# A nanobody on the strand edges of a HicB family antitoxin

The surface covered by this nanobody lies on the type II toxin-antitoxin system HicB family antitoxin from Roseiconus nitratireducens, whose sequence here may represent a single domain. It comprises two exposed strand edges, an acidic loop connecting them and a neighbouring hydrophobic patch. All structures and effects on binding described here are predicted by computation, and none is measured.

Target sequence: MRRHVFQALLTPDEECGGYTICALHYPGVVSEGETLEEAKEGISEAFLAMLESRVAHGESMMYSDLPVVEQEENSRVIRIVVDG

Starting nanobody: EVQLVESGGGLVQPGGSLRLSCAASGRTFNIILMAWFRQAPGQEREFVAGIVVNSPYVLYADSVRGRFTNSRDNSKNTLYLQMNSLRAEDTAVYYCAAAEDEDERSISDAEDYDYWGQGTLVTVSS

The two are predicted to dock like this:
Amino acid sequence: MRRHVFQALLTPDEECGGYTICALHYPGVVSEGETLEEAKEGISEAFLAMLESRVAHGESMMYSDLPVVEQEENSRVIRIVVDG
Amino acid sequence: EVQLVESGGGLVQPGGSLRLSCAASGRTFNIILMAWFRQAPGQEREFVAGIVVNSPYVLYADSVRGRFTNSRDNSKNTLYLQMNSLRAEDTAVYYCAAAEDEDERSISDAEDYDYWGQGTLVTVSS
């Protein structure tokens, strides 16, 4: 069992409710949920799936520089802990 | 510790442009957020723009979206704020702020920032 720690950007959807969440340093690792806990669980599952896919195929964990992405000012940076 | 030094403030006409710089020095390796806040006389300090360090994510207050551009030069450890289409209501002291990595950081909440510069004055007046 390995413990992983990463940062995520969490953004509340004030109009429709719920949250979107994305991993800061892992492009494509994203999720959403109606509650904070659902969003955290979703991003954790997405992160583990990304790791399993890359390990299984021997793919590099390296990501190229990404274009600038605008986010809402009500976003928060949170730390996510995943046991995998 | 981290030190932040702002520069680039001044007097400019409405519709004009200015570029602010914030040079960070010291033990910066644990910084996860850098941002600009501003405070006009008689008003509370407000969030202007932020960047999540080592990521593509930038954030803007609605009042400046489309007019201001926040960017960072990693090689110089410097945060920039390009301010275009300036208005009288943009007149304020602009502060650079930085936050260390923690369990949770609200990007627009000044109380979540650990380090602050001395501020640079921007005056927009005809």

Numbering runs sequentially along each chain and follows no antibody scheme. Initially, CDR2 pairs with the target backbone at V69 and Q71, and CDR3 pairs with it at S75, V77 and R79. Mutations are always in the binder, and each mutant is built from and compared with the incumbent, the best design so far.

## The two strand edges

The first mutant combines N54K and R105K. Binder N54 grazes target H25, while R105 shares a backbone hydrogen bond with target V77. This mutant is expected to be a weaker binder than the starting design. Its position on the target is uncertain, so neither lysine can be singled out.

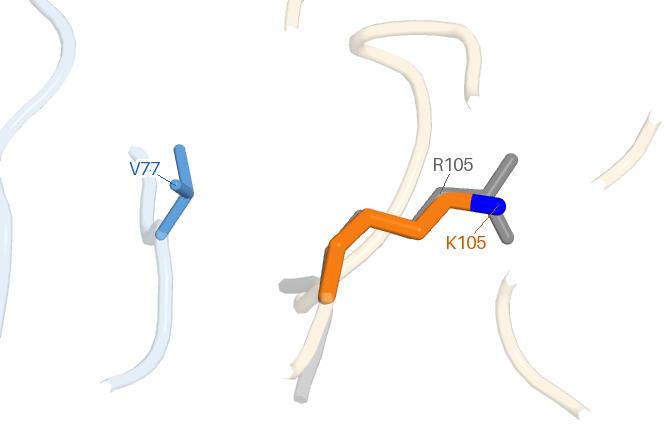
R105K is shown beside target V77, with the old side chain gray, the new one orange and the target's residues blue. Throughout, dashed lines are the polar contacts of just the one model drawn; some don't hold up in repeat predictions, and the text doesn't count them.

Y57V and I107K alter both strand edges. Binder Y57 lies against target L9, C22, L24, V69 and Q71, and I107 touches target S75 and V77 while pairing with the S75 backbone. A much weaker binder is expected. No reliable pose emerges; the shorter valine, the charged lysine near a hydrophobic surface, or both may be responsible.

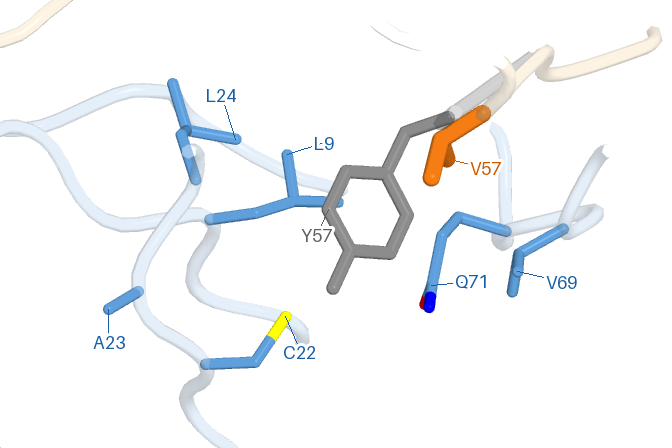
Y57V, laid onto the earlier design's pose, is shown with target L9, C22, L24, V69 and Q71.

P56M replaces a proline that rests on target V69 and hydrogen bonds with its backbone. Predicted binding is essentially unchanged, and the incumbent stays. Methionine keeps the bond and reaches target P27 and L66, but binder L59 and I107 lose contact with target E73 and V77, respectively, which may offset the gain.

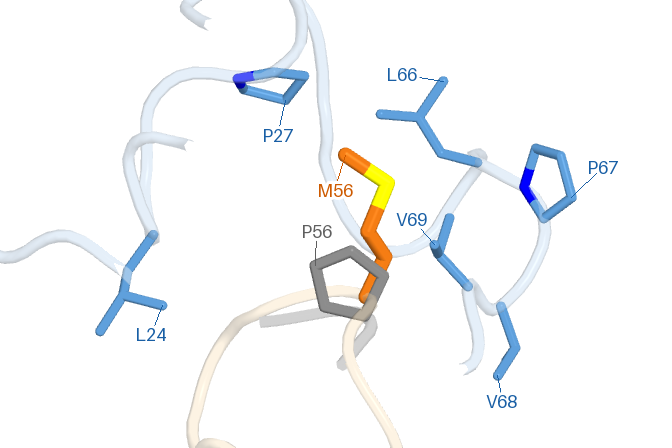
P56M is shown among target P27, L66 and V69.

## The charged margins

L59R and S108R place arginines by the acidic loop. Binder L59 touches target Q71 and E73, and S108 touches E73 and hydrogen bonds to its backbone. The pair is expected to make a far weaker binder. The complex cannot be modelled with confidence, suggesting that opposite charge alone does not make a side chain fit here.

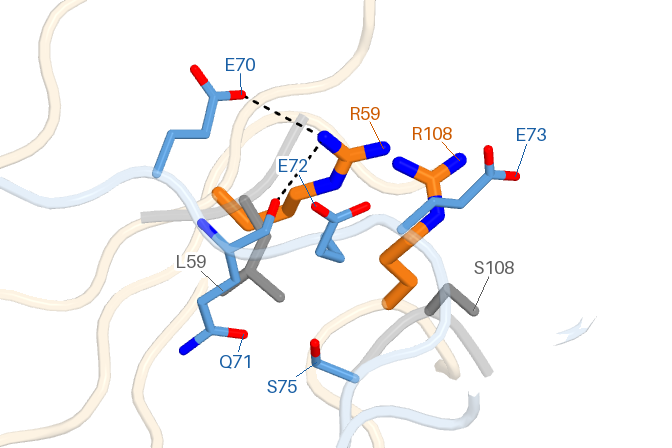
L59R and S108R are shown near target Q71, E72 and E73.

Another mutant carries I32R and D101Y. Binder I32 only brushes target L24 and V77, whereas D101 hydrogen bonds to target Q7 and forms a salt bridge with R79. The expected result is a weaker binder. With no dependable pose, the cause remains open, although arginine is a plausible mismatch for those nonpolar neighbours.

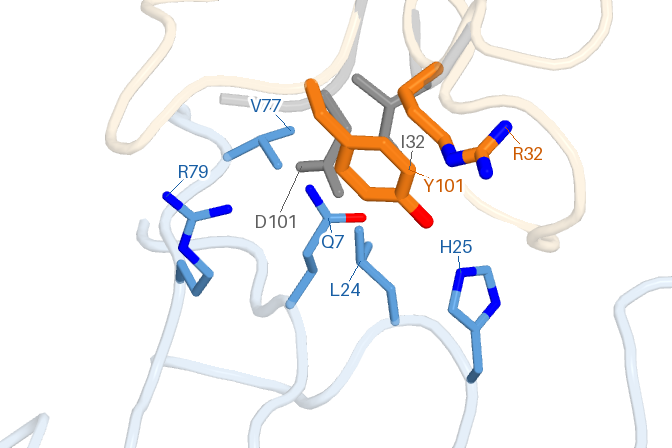
I32R and D101Y are shown with target Q7, L24, V77 and R79.

L59R is next made alone, replacing the leucine against target Q71 and E73. It too is expected to be a weaker binder. The arginine touches target E72 and E73 without forming a salt bridge and leaves Q71, while binder I107 loses its backbone bond to target S75. The long side chain may disturb the neighbouring CDR3 pairing.

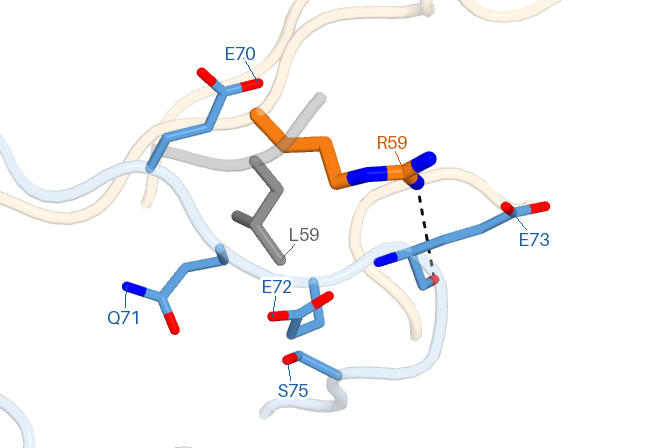
L59R is shown beside target Q71, E72 and E73.

## The hydrophobic patch and its flanking strands

Y57I comes with E102A. The binder's tyrosine spans target L9, C22, L24, V69 and Q71, and its glutamate lies at the fringe of target R79. This mutant is expected to be a stronger binder, and both mutations are carried forward. I57 touches only target L9 and Q71, binder I32 settles against target L24, and A102 remains peripheral. The contacts do not clearly explain the gain or assign it to either mutation, but an aromatic ring at 57 appears dispensable.

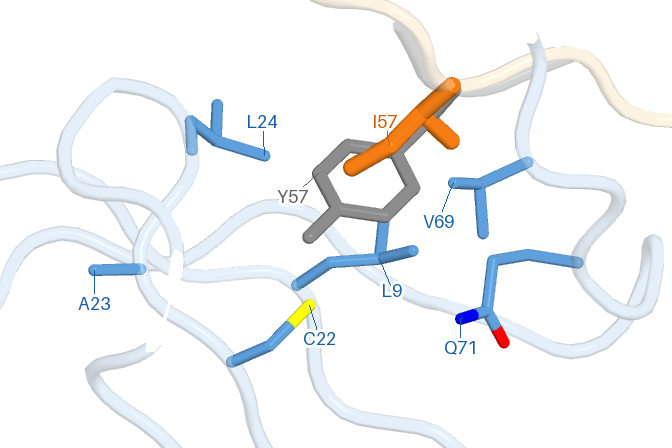
Y57I is shown with target L9, C22, L24, V69 and Q71.

V58I and S108Y both add bulk. Binder V58 sits against target V68 and E70 and pairs with the backbone of V69 and Q71; S108 now only skims target E73. The mutant is expected to be a much weaker binder. Its pose is unresolved, and crowding at either site is a possible cause.

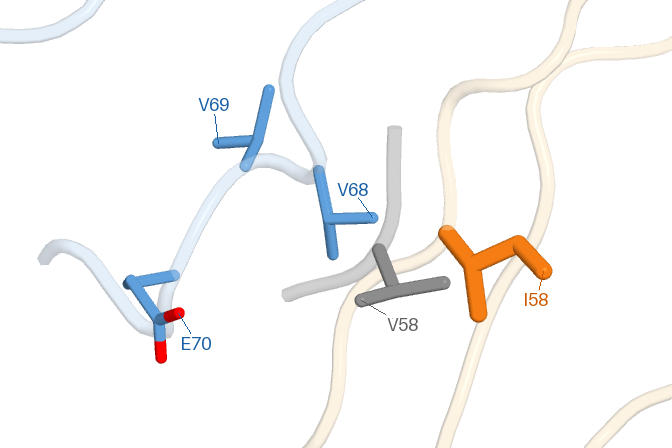
V58I is shown against target V68, V69 and E70.

P56G and S108G introduce glycines. In the incumbent, P56 touches target L66 and V69, and S108 has marginal contact with target E73. A weaker binder is expected. G56 retains the backbone bond to V69 and G108 forms one with E73, but the proline's hydrophobic contacts disappear. That loss, or greater loop flexibility, could account for the decline.

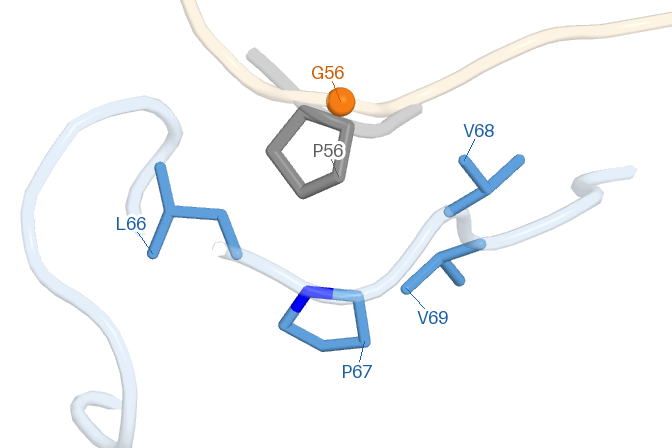
P56G is shown next to target L66 and V69.

R105I changes a residue whose contact with target V77 is a backbone hydrogen bond. The mutant is expected to be a stronger binder and becomes the incumbent. Isoleucine preserves the bond and adds side-chain contact with V77, while binder I57 shifts from target L9 to L24. A branched, strand-favoring hydrophobic residue probably suits this valine better than a long cation does.

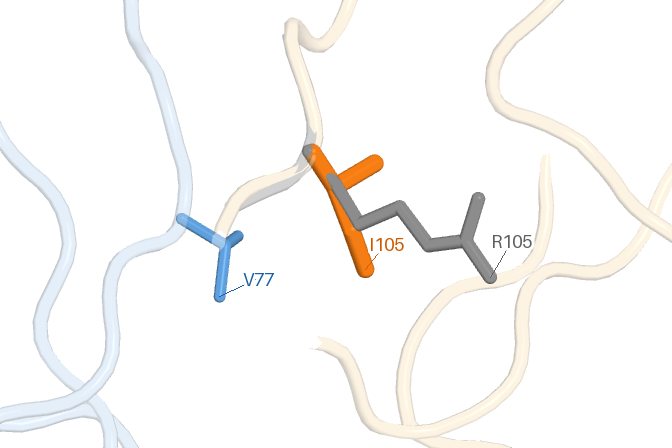
R105I is shown beside target V77.

L59R returns on this background, where the binder's leucine rests against target Q71. Here it is expected to be a far weaker binder. No trustworthy pose is obtained, and the repeated decline suggests that arginine fits this site poorly despite the nearby glutamates.

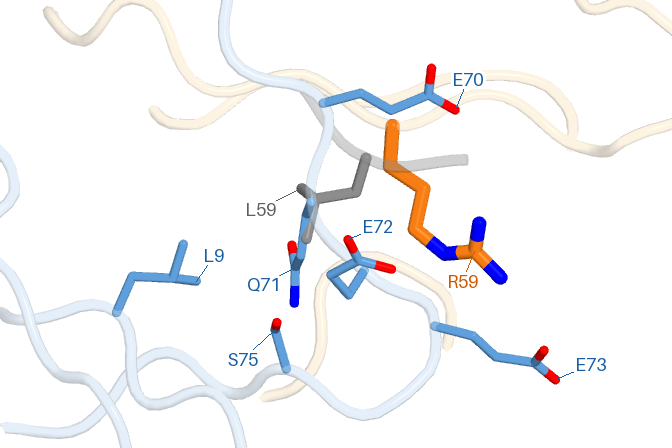
L59R is shown with target L9, Q71, E72 and E73.

## The rim and the CDR2 strand

N54D and S106G affect peripheral residues: binder N54 grazes target H25 and Y63, and S106 grazes target S75 and R76. The mutant is expected to bind about as well as the incumbent, which is retained. Both replacements stay marginal, and a new salt bridge from binder D109 to target R76 brings no evident benefit.

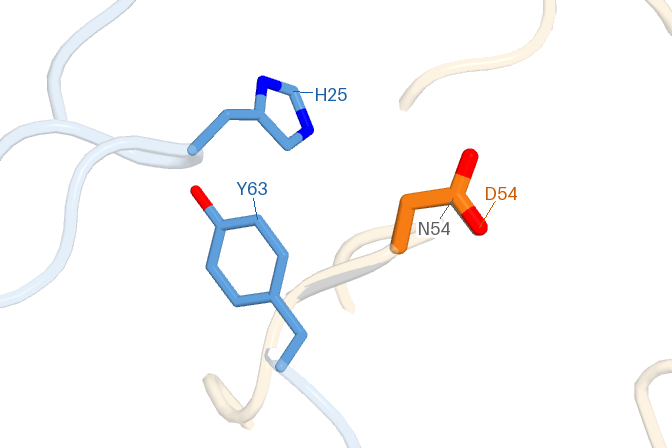
N54D is shown near target H25 and Y63.

D103E lengthens a side chain that forms a salt bridge with target R79, at a position that also pairs with the R79 backbone. No appreciable change in binding is predicted, so aspartate stays. Glutamate preserves both interactions, presumably because the flexible arginine accommodates either length.

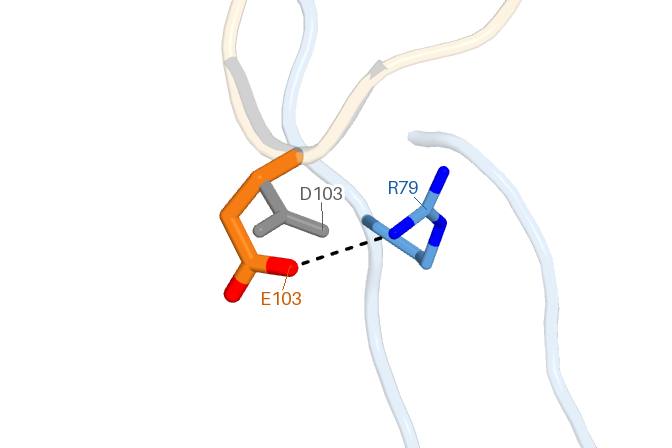
D103E is shown with target R79.

I57P and L59N flank binder V58. I57 touches target L24 and Q71, and L59 also touches Q71. Together they are expected to give a much weaker binder. P57 contacts target L9 and L24, and N59 still meets Q71, but V58 leaves target E70, and binder V53 and D62 lose hydrogen bonds to target H25 and E73, respectively. Proline may distort the strand, and asparagine offers less nonpolar surface; their effects are not separated.

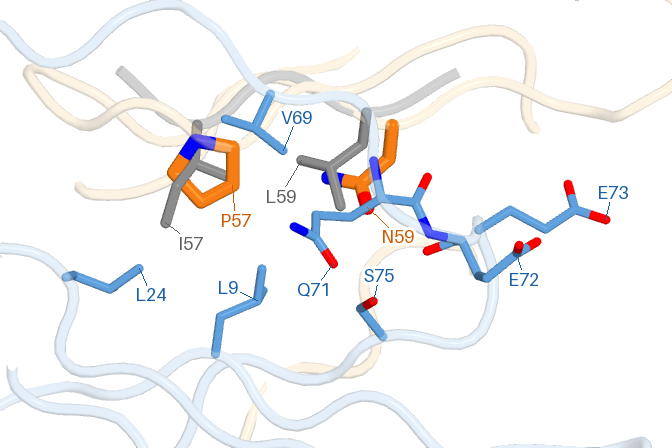
I57P and L59N are shown with target L9, L24 and Q71.

## The arginine-bearing strand and the adjoining loop

D101A is paired with S106F. Binder D101 hydrogen bonds to target Q7 and forms a salt bridge with R79, while S106 scarcely reaches target S75 and R76. A stronger binder is expected, and this mutant takes over as the incumbent. A101 gives up both polar interactions, and F106 lies against R76. The ring's contact with the arginine may outweigh an exposed salt bridge, though neither mutation is tested alone.

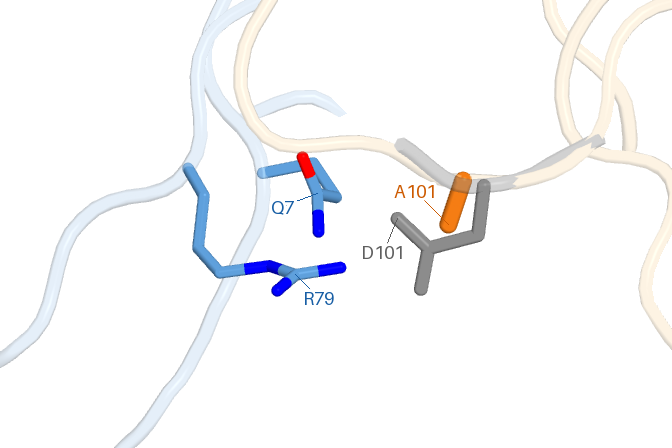
D101A is shown near target Q7 and R79.

L59A trims a leucine that now touches target L9 and Q71. The mutant is expected to be a weaker binder. Alanine only brushes target Q71, E72 and E73, and binder I105 loses side-chain contact with target V77. Leucine probably fills a space that alanine leaves open.

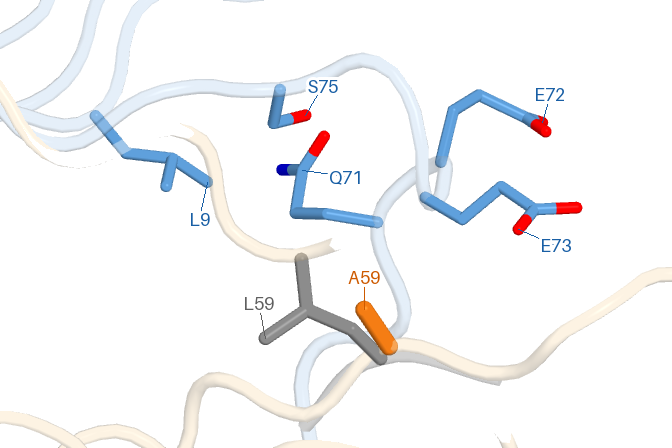
L59A is shown with target L9, Q71, E72 and E73.

A101L and A102W enlarge two binder alanines that have little contact with target Q7 and R79. Predicted binding stays about level, and the alanines are kept. L101 touches target Q7, V77 and R79, and both new residues hydrogen bond to R79 through their backbones. However, binder D103 loses its interactions with R79 and E104 its close contact with target R76, so the changes appear to cancel.

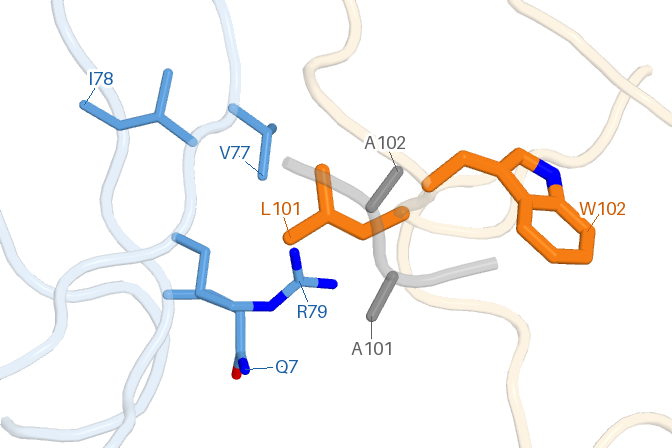
A101L and A102W are shown with target Q7, V77 and R79.

E104R reverses the charge of a residue that lies against target R76 and I78 and forms a salt bridge with R76. This mutant is expected to be a far weaker binder. R104 still touches R76, but the bridge and the I78 contact are gone. Replacing attraction with repulsion is the likely cause.

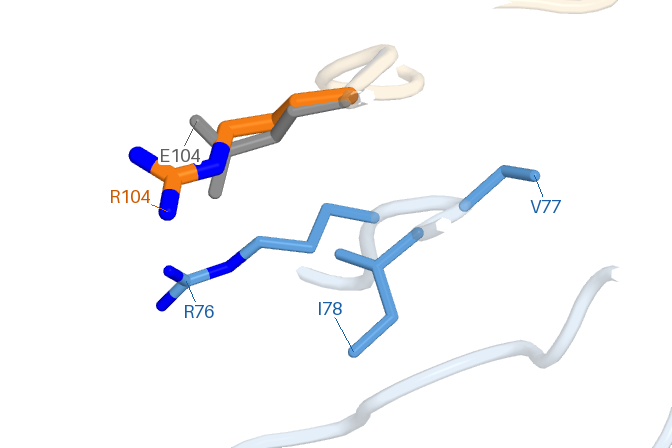
E104R is shown with target R76 and I78.

## The complete interface

The best design overall carries Y57I, D101A, E102A, R105I and S106F. It is expected to be a far stronger binder than the starting nanobody, and its interface is modelled with confidence.

Final nanobody: EVQLVESGGGLVQPGGSLRLSCAASGRTFNIILMAWFRQAPGQEREFVAGIVVNSPIVLYADSVRGRFTNSRDNSKNTLYLQMNSLRAEDTAVYYCAAAEAADEIFISDAEDYDYWGQGTLVTVSS

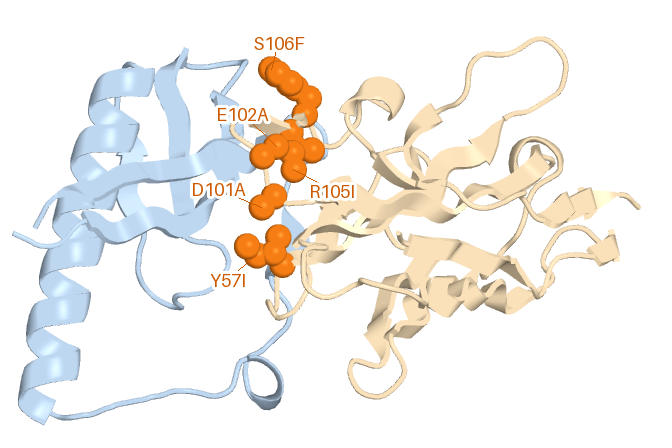
The whole final complex is shown with the target pale blue, the binder pale orange and the side chains that differ from the start as orange spheres.

The predictions favor a binder that pairs with both strand edges: positions 56 and 58 with target V69 and Q71, and positions 103, 105 and 107 with target R79, V77 and S75. They favor aliphatic side chains along these strands, with I57 against target L24, L59 and I107 against L9, and I105 against V77. At 56, proline and methionine serve about equally.

Charge appears useful at particular sites. Binder E104 suits target R76, either acid at 103 suits R79, and framework R65, never varied, bridges target E70 and E72. The favored design also has phenylalanine at 106 against R76 and does without acids at 101 and 102, although those mutations are assessed only in pairs.

The clearest things to avoid are arginine at 104 and arginine or alanine at 59. With less certainty, because each comes with a second mutation, the predictions also disfavor glycine at 56, valine or proline at 57, isoleucine at 58, lysine at 107 and bulky residues at 108.